The starting design is a nanobody set against a putative peptidase from Nitrospirales.

Target sequence: MWFSSADGTKLFGWYAEARADAAVLLWCHGNAGSVIHRLENLRELYRLGLSIFIFDYRGYGRSQGKPSEDGLYHDAIGAYDYLTRVRQIRPERLVVFGRSLGTAVATDLVSRKPAAGLILESAFPSIAAVAQYHYGGLPVHWLLGAEFKLIDRLPRLSLPTLMIHGDRDDIIPIEFGRQVFDAAKPPKWWYGIAGADHNTTYQVGGSAYFRRFADFIRGASSA

Starting nanobody: QVQLVESGGGPVEAGGSLRLSCAASGRTLSIANMAWFRQAPGKEREFLSVLRWSVNMTSIADSVKGRFTMSRDPAKITVYLQMNGLKPEDTAVYYCAAGSTTRARRLLKPSGYDDWGQGTQVTVSS

The two are predicted to dock like this:
């Protein structure tokens, strides 16, 4: 399906609707791939009774435009506006989920818009920290001009938060996730996954991973 | 109704450690969360820690992070509060609480809990 970013850029997304009163997960995915690459994870979350909206940022998958930090923030606002204005979903039913790069996007979104809860998987304090850890290397060129300083936004947030991180993540070390967790306000929960790397959290965690998502979302939302 | 019995309090020197226990009995299948609070003289009850029973996940107050740790023994339906590096300002009555609500925002407040223990005194001398 197609929707508009906050600046009018045309984006592609998937909305899997559960029952009318279900909590809604707004999924801000990571740097690699697109919506299609998350279908297995999406199916498992949907089986837990969650409505799910996942979208491609500008310049990813089928979405138009070119990526930039402010552009991605506009994209998440556009997705939020689609859910709240077009689908008429109350913010008390929305939980925003960010993975990897998406953690910065999700954090920016909830700093501007009301939501029931925030889930951050494989979070980092800033792009500068990630670049320094990798000796200046970043996975895409457009990130060189970006900051994504989600660490500065977290102390001002008052919504429930779940932090998830694999202890074998060599892309974003688990210590970065701990820094982000320490900056957030309670109520906050930490889920470290022994043996998981950047891309295997849901596989290594198995059913326990999905139970923790469902438990958190039910506690955070009014649905 | 859930009955809660705390133990493990008492006097301790500054820098010392204590481990509090809270055993639950009665209608324990209704428990969604168990928590620790404390109340110093003249102050309101202060949230310390909560454990979400179904998933064994804990959240801890910033004021005691790094010093206090919450855990459970599910076979005994018991939660613990390990308190390290105790300070005179930790002197308070420590309460165990249990509740059936899953609403995360209510878990930081006493109103989020249905059943309470009678409390155990912790006194930290300088």
């Amino acid at each position: 399906m197609w929707f508009s970013s906050a600046d009018g850029t045309k984006l592609f997304g998937w909305y899997a609707e559960a029952r009318a009163d279900a909590a809604v997960l707004l999924w801000c995915h990571g740097n690699a791939g697109s919506v299609i690459h998350r279908l297995e994870n999406l199916r498992e979350l949907y089986r837990l009774g969650l409505s799910i909206f996942i979208f491609d940022y500008r310049g990813y998958g089928r979405s138009q435009g070119k990526p930039s930090e402010d552009g991605l923030y506009h994209d998440a606002i556009g997705a939020y506006d689609y859910l709240t204005r077009v689908r008429q979903i109350r913010p008390e039913r929305l939980v925003v989920f960010g993975r990897s790069l998406g953690t910065a996007v999700a954090t920016d979104l909830v700093s501007r818009k009301p939501a029931a809860g925030l889930i951050l998987e494989s979070a980092f304090p800033s792009i500068a920290a990630v670049a320094q850890y990798h000796y200046g290397g970043l996975p895409v060129h457009w990130l060189l001009g970006a900051e994504f300083k989600l660490i500065d936004r977290l102390p001002r947030l008052s919504l429930p938060t779940l932090m998830i991180h694999g202890d074998r993540d060599d892309i974003i070390p688990i210590e970065f996730g701990r820094q982000v967790f320490d900056a957030a306000k309670p109520p906050k929960w930490w889920y470290g996954i022994a043996g998981a790397d950047h891309n295997t959290t849901y596989q290594v965690g198995g059913s326990a991973y999905f139970r923790r998502f469902a438990d958190f979302i039910r506690g955070a939302s009014s649905a | 109704q859930v009955q809660l019995v705390e133990s493990g309090g008492g006097p301790v020197e500054a820098g010392g450690s204590l481990r509090l226990s809270c055993a639950a009995s009665g209608r324990t299948l209704s428990i969604a969360n168990m928590a620790w609070f404390r109340q110093a003289p003249g102050k309101e009850r202060e949230f310390l820690s909560v454990l979400r029973w179904s998933v064994n996940m804990t959240s801890i107050a910033d004021s005691v992070k790094g010093r206090f740790t919450m855990s459970r023994d599910p076979a005994k339906i018991t939660v613990y509060l390990q308190m390290n590096g105790l300070k005179p300002e930790d002197t308070a009555v420590y309460y165990c609480a249990a509740g059936s609500t899953t609403r995360a925002r209510r878990l930081l407040k006493p109103s989020g809990y249905d059943d309470w223990g009678q409390g155990t005194q912790v006194t930290v001398s300088s």

Residues are numbered sequentially along each chain, without an antibody numbering scheme. All structures and binding changes here come from computation rather than laboratory measurement.

The binder's CDR2 (Arg52, Met57, Ser59) and CDR3 (Ala104, Leu107) gather around target Trp189. Binder Arg52 also forms a salt bridge with Asp215 on a target helix, while framework Asp62 pairs with target Lys188. This design is the current lead until a mutant improves on it.

## Mutant 1: L108M

Binder Leu108, in CDR3, rests against the target's loop residues Pro186 and Pro187. What does L108M do?

Prediction: The mutant is predicted to bind worse and is dropped. It cannot be placed reliably on the target, but flexible methionine may fit the proline rings less snugly than branched leucine.

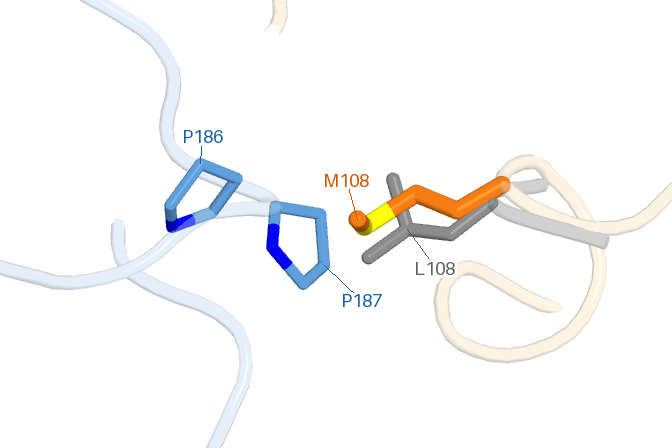
L108M is shown with the old side chain in gray, the new one in orange, and target Pro186 and Pro187 in blue. Here and below, any dashes link polar atoms that lie close in one sampled model; only those that persist from model to model count as bonds in the text.

## Mutant 2: L108Y

How does L108Y, which offers those same prolines an aromatic ring, compare with the current lead?

Prediction: Predicted affinity falls sharply, and the binding arrangement is uncertain. Tyrosine often stacks well on proline, but here it is probably too bulky. Leu108 stays.

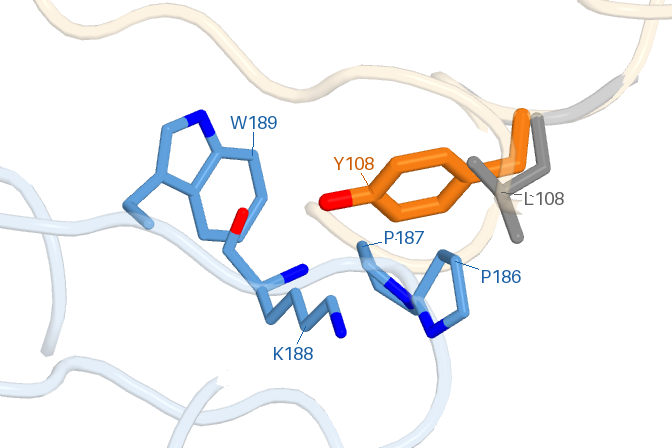
L108Y is overlaid on the earlier design's pose, near target Pro186 and Pro187.

## Mutant 3: S54L and S59A

In CDR2, Ser54 hydrogen-bonds to target Asp215, while Ser59 bonds to the backbone of target Lys188 and touches Trp189. What follows from S54L with S59A?

Prediction: The pair is predicted to weaken binding and is set aside. No dependable structure emerges. Both substitutions remove a hydrogen-bonding hydroxyl, so either could be responsible.

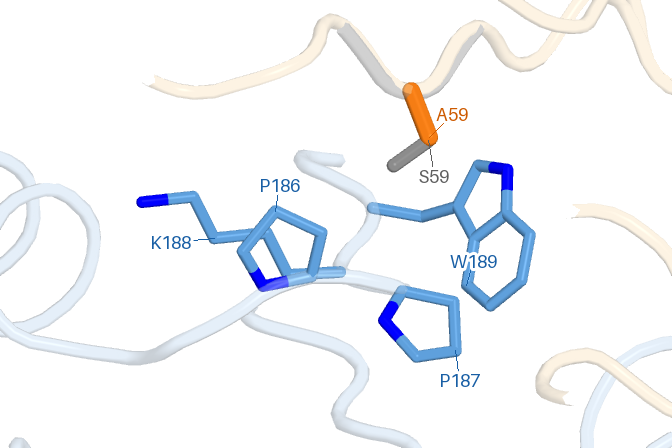
S59A is superimposed on the earlier pose beside target Lys188 and Trp189.

## Mutant 4: T102K and A104S

In CDR3, Thr102 grazes target Arg218 and Gly219. Binder Ala104 lies against target Pro160 and Trp189 and shares a backbone hydrogen bond with Gly219. How do T102K and A104S fare?

Prediction: This mutant is predicted to bind better and becomes the current lead. Ser104 keeps alanine's contacts and adds a hydrogen bond to the Gly219 backbone, whereas Lys102 only skims Gly219. Binder Val55 also gains contact with target Arg211. The added bond is a plausible cause, though this pair does not separate the substitutions.

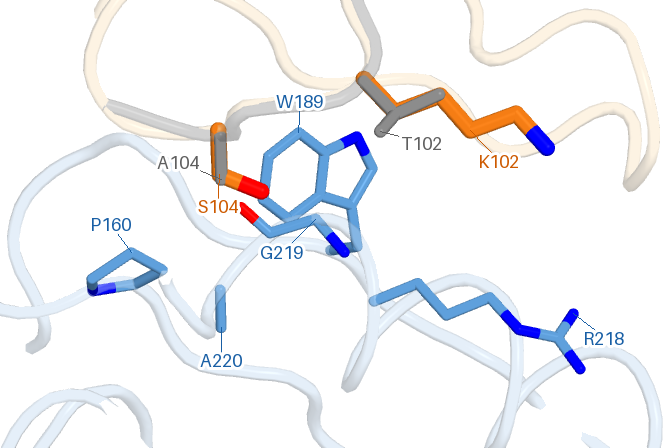
A104S and T102K appear with target Pro160, Trp189, Arg218 and Gly219.

## Mutant 5: S104L and R105Q

Binder Ser104 donates that bond to target Gly219. Its neighbour Arg105 touches target Pro160 and hydrogen-bonds to the backbones of Ala115 and Ala116. What happens with S104L and R105Q?

Prediction: Predicted affinity rises, and both substitutions are carried forward. Leu104 lacks the hydroxyl but keeps the backbone bond, and its packing extends from target Pro160 and Trp189 to Phe216, Gly219 and Ala220. Gln105 stays against Pro160 and now bonds to the Ala220 backbone instead.

In CDR2, Met57 trades target Leu162 for Tyr191, Val55 leaves Arg211, and Arg52 loses a hydrogen bond to the Asp215 backbone. Better filling of a hydrophobic patch may explain the gain, but Gln105 could share the credit.

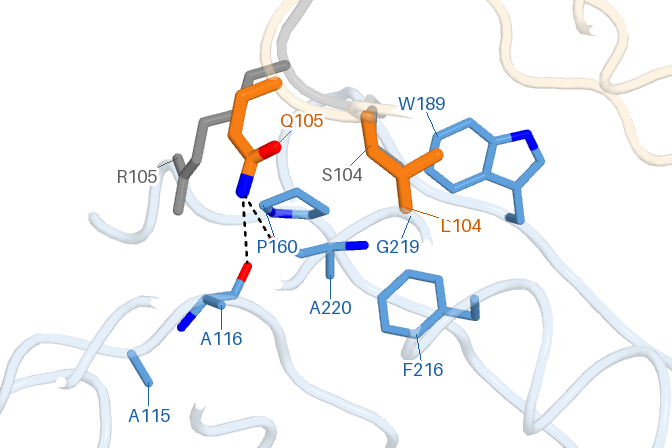
S104L and R105Q are drawn among target Ala115, Ala116, Pro160, Trp189, Phe216 and Ala220.

## Mutant 6: R52F

Binder Arg52 lies along target Trp189 and pairs with Asp215. What is the effect of R52F?

Prediction: The substitution is predicted to diminish binding greatly, so Arg52 remains. No trustworthy pose results. Phenylalanine cannot form the salt bridge, and any aromatic packing apparently fails to compensate.

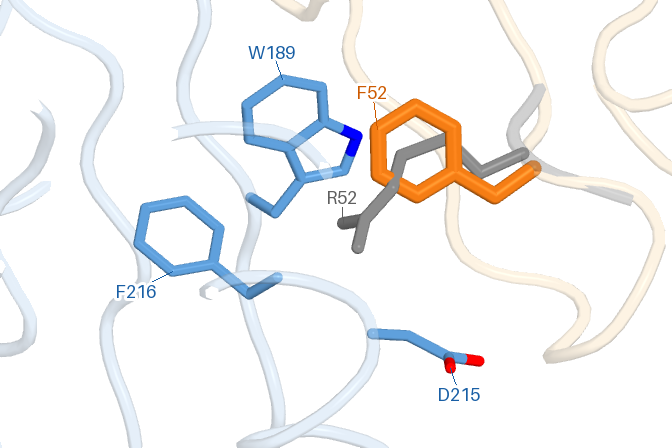
R52F is shown beside target Trp189, Asp215 and Phe216.

## Mutant 7: T58I and S59D

CDR2's Thr58 only brushes target Lys188 and Trp189, while Ser59 bonds to that strand's backbone. How does the design respond to T58I with S59D?

Prediction: It is predicted to bind far worse, and the current lead stands. The geometry is unresolved, but aspartate may be poorly tolerated against Trp189, where it puts a charge and cannot donate serine's hydrogen bond. Ile58 may also contribute.

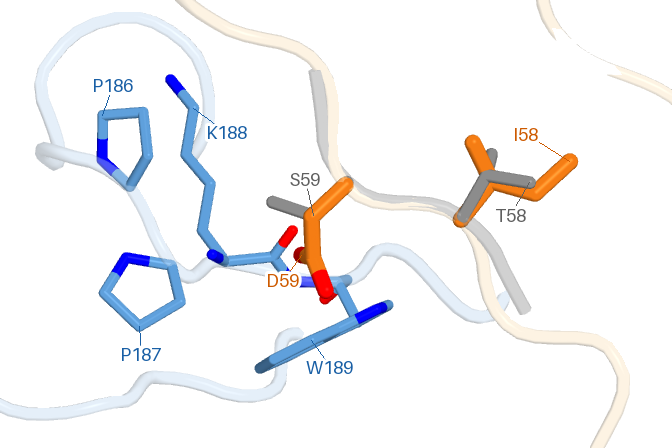
S59D and T58I are laid over the earlier pose, with target Lys188 and Trp189.

## Mutant 8: V55L and T58H

Binder Val55 sits against target Arg212 and Asp215, its backbone hydrogen-bonded to Arg212. Binder Thr58 is at the fringe of the interface. What do V55L and T58H bring?

Prediction: Predicted affinity drops steeply, and neither is kept. Leu55 touches Asp215 but loses Arg212, and His58 remains peripheral. Binder Ser54 loses its bond to Asp215, and Met57 its contact with target Tyr191. The longer leucine may displace CDR2 from the helix, although histidine's role cannot be excluded.

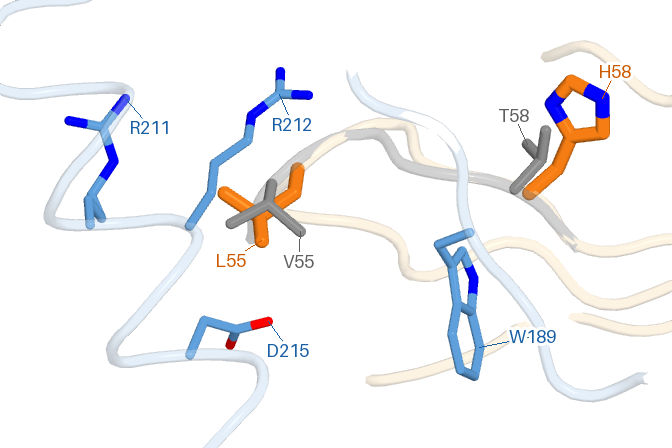
V55L and T58H appear with target Trp189, Arg211, Arg212 and Asp215.

## Mutant 9: R52K and T58V

Binder Arg52 spans target Trp189 and Asp215, while Thr58 hardly reaches the target. Where do R52K and T58V leave binding?

Prediction: Together they are predicted to weaken it and are discarded. Lys52 retains both the packing and the salt bridge, and Val58 stays marginal, so the contacts do not explain the loss.

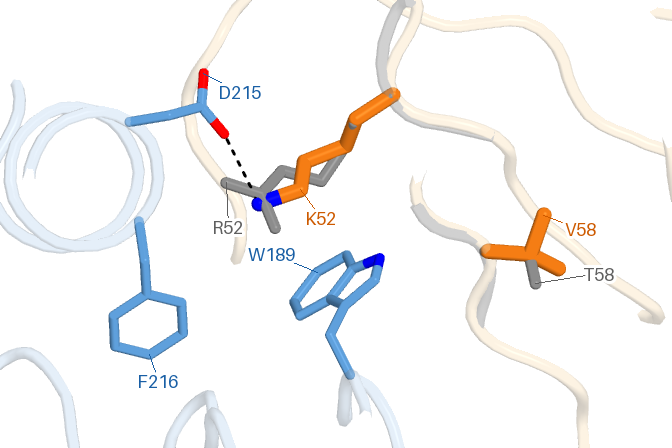
R52K and T58V are drawn with target Trp189, Asp215 and Phe216.

## Mutant 10: S59V and L108E

Binder Ser59 bonds to the target's Lys188 backbone, and binder Leu108 covers Pro186 and Pro187. What comes of S59V plus L108E?

Prediction: The mutant is predicted to bind much worse and goes no further. Its placement is uncertain. Valine removes a hydroxyl and glutamate brings charge to a nonpolar contact, and either could be costly.

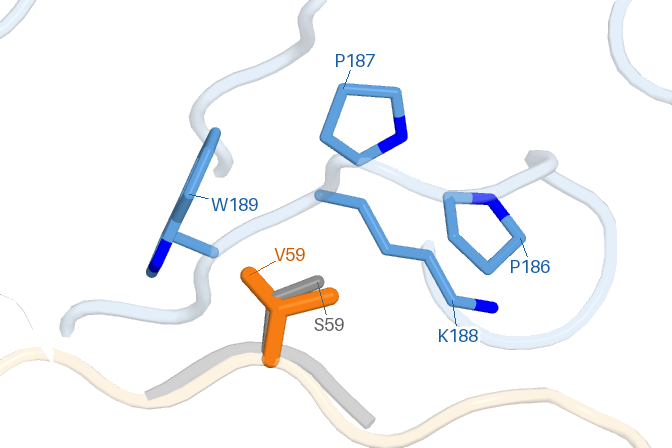
S59V is mapped onto the earlier pose near target Lys188 and Trp189.

## Mutant 11: L104F

Binder Leu104 contacts target Pro160, Trp189, Phe216, Gly219 and Ala220. What does L104F change?

Prediction: It is predicted to boost binding and joins the current lead. Phe104 keeps the same partners and the backbone bond to Gly219, so its larger ring probably fills this partly aromatic patch more fully. Nearby, binder Arg103 gains a bond to the target's Ser221 backbone, and Gln105 leaves Pro160. Binder Lys102 now meets target Arg218, bringing like charges together.

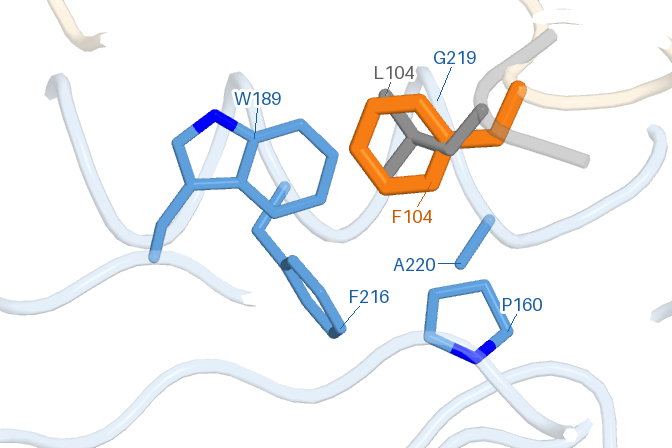
L104F is shown amid target Pro160, Trp189, Phe216, Gly219 and Ala220.

## Mutant 12: R103N and L107G

In CDR3, Arg103 bonds to target Ser221 and touches Ser222, while Leu107 leans on target Trp189. How do R103N and L107G perform?

Prediction: They are predicted to weaken binding severely, and the current lead is unchanged. No reliable complex is modelled. Glycine removes the packing side chain and may loosen the loop, while asparagine may be too short to reach Ser221.

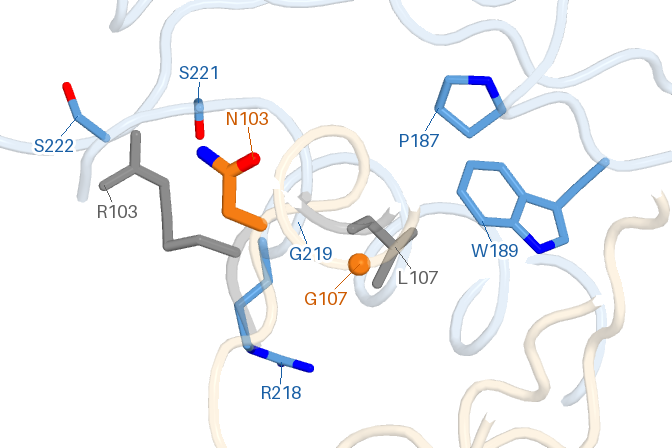
R103N and L107G appear with target Trp189, Ser221 and Ser222.

## Mutant 13: K102T

Binder Lys102 lies against the likewise positive Arg218 of the target. What does restoring threonine through K102T do?

Prediction: Predicted affinity is essentially unchanged, so Lys102 stays. Thr102 touches Arg218 without the charge conflict, and binder Arg52 regains its bond to the target's Asp215 backbone. This suggests that A104S drove the gain in mutant 4, although the surrounding loop has since changed.

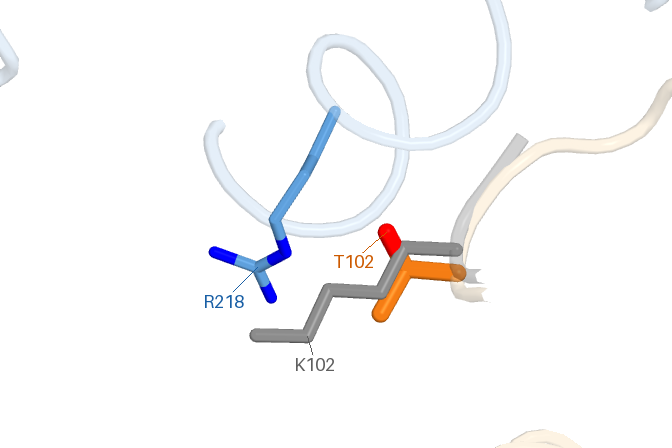
K102T is drawn next to target Arg218.

## Mutant 14: R52D and F104L

Binder Arg52 pairs with target Asp215, and binder Phe104 occupies the patch beside Trp189. What results from R52D with F104L?

Prediction: Predicted affinity falls a long way, no clear pose emerges, and both are rejected. Leu104 served in an earlier lead at a moderate disadvantage, so much of the loss probably comes from Asp52 facing the negative Asp215.

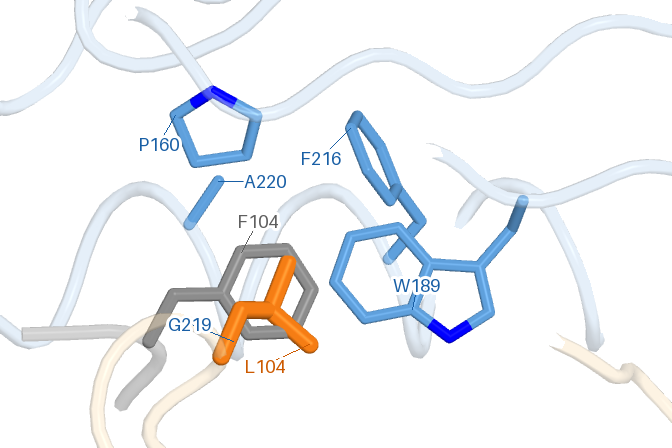
F104L is shown with target Pro160, Trp189 and Phe216.

## The resulting design

Mutant 11 is the best overall. It differs from the start by T102K, A104F and R105Q and is predicted to bind far better, with a confidently modelled interface.

Final sequence: QVQLVESGGGPVEAGGSLRLSCAASGRTLSIANMAWFRQAPGKEREFLSVLRWSVNMTSIADSVKGRFTMSRDPAKITVYLQMNGLKPEDTAVYYCAAGSTKRFQRLLKPSGYDDWGQGTQVTVSS

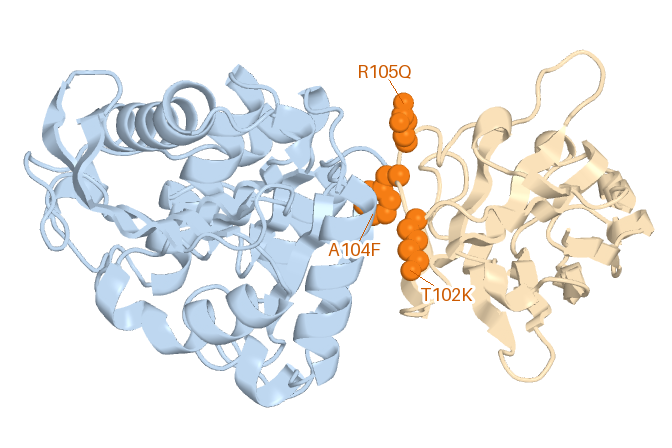
The whole final complex shows the target in pale blue and the binder in pale orange, with side chains that differ from the start as orange spheres.

## What this target wants

The predictions favor a binder that surrounds target Trp189 and places a large hydrophobic side chain at binder position 104, with phenylalanine the best tried. They also favor Arg52 opposite target Asp215 and Leu108 against the target prolines. Binder position 102 accepts lysine or threonine.

Evidence from paired substitutions is less certain, but supports keeping the binder's small hydrogen-bonding Ser54 and Ser59, compact Val55 and Thr58, long Arg103 and hydrophobic Leu107. The changes to avoid are removing the positive charge at 52, putting methionine, tyrosine or glutamate at 108, and disturbing CDR2's hydrogen bonds. Even conservative pairs of substitutions in that loop can lower predicted affinity.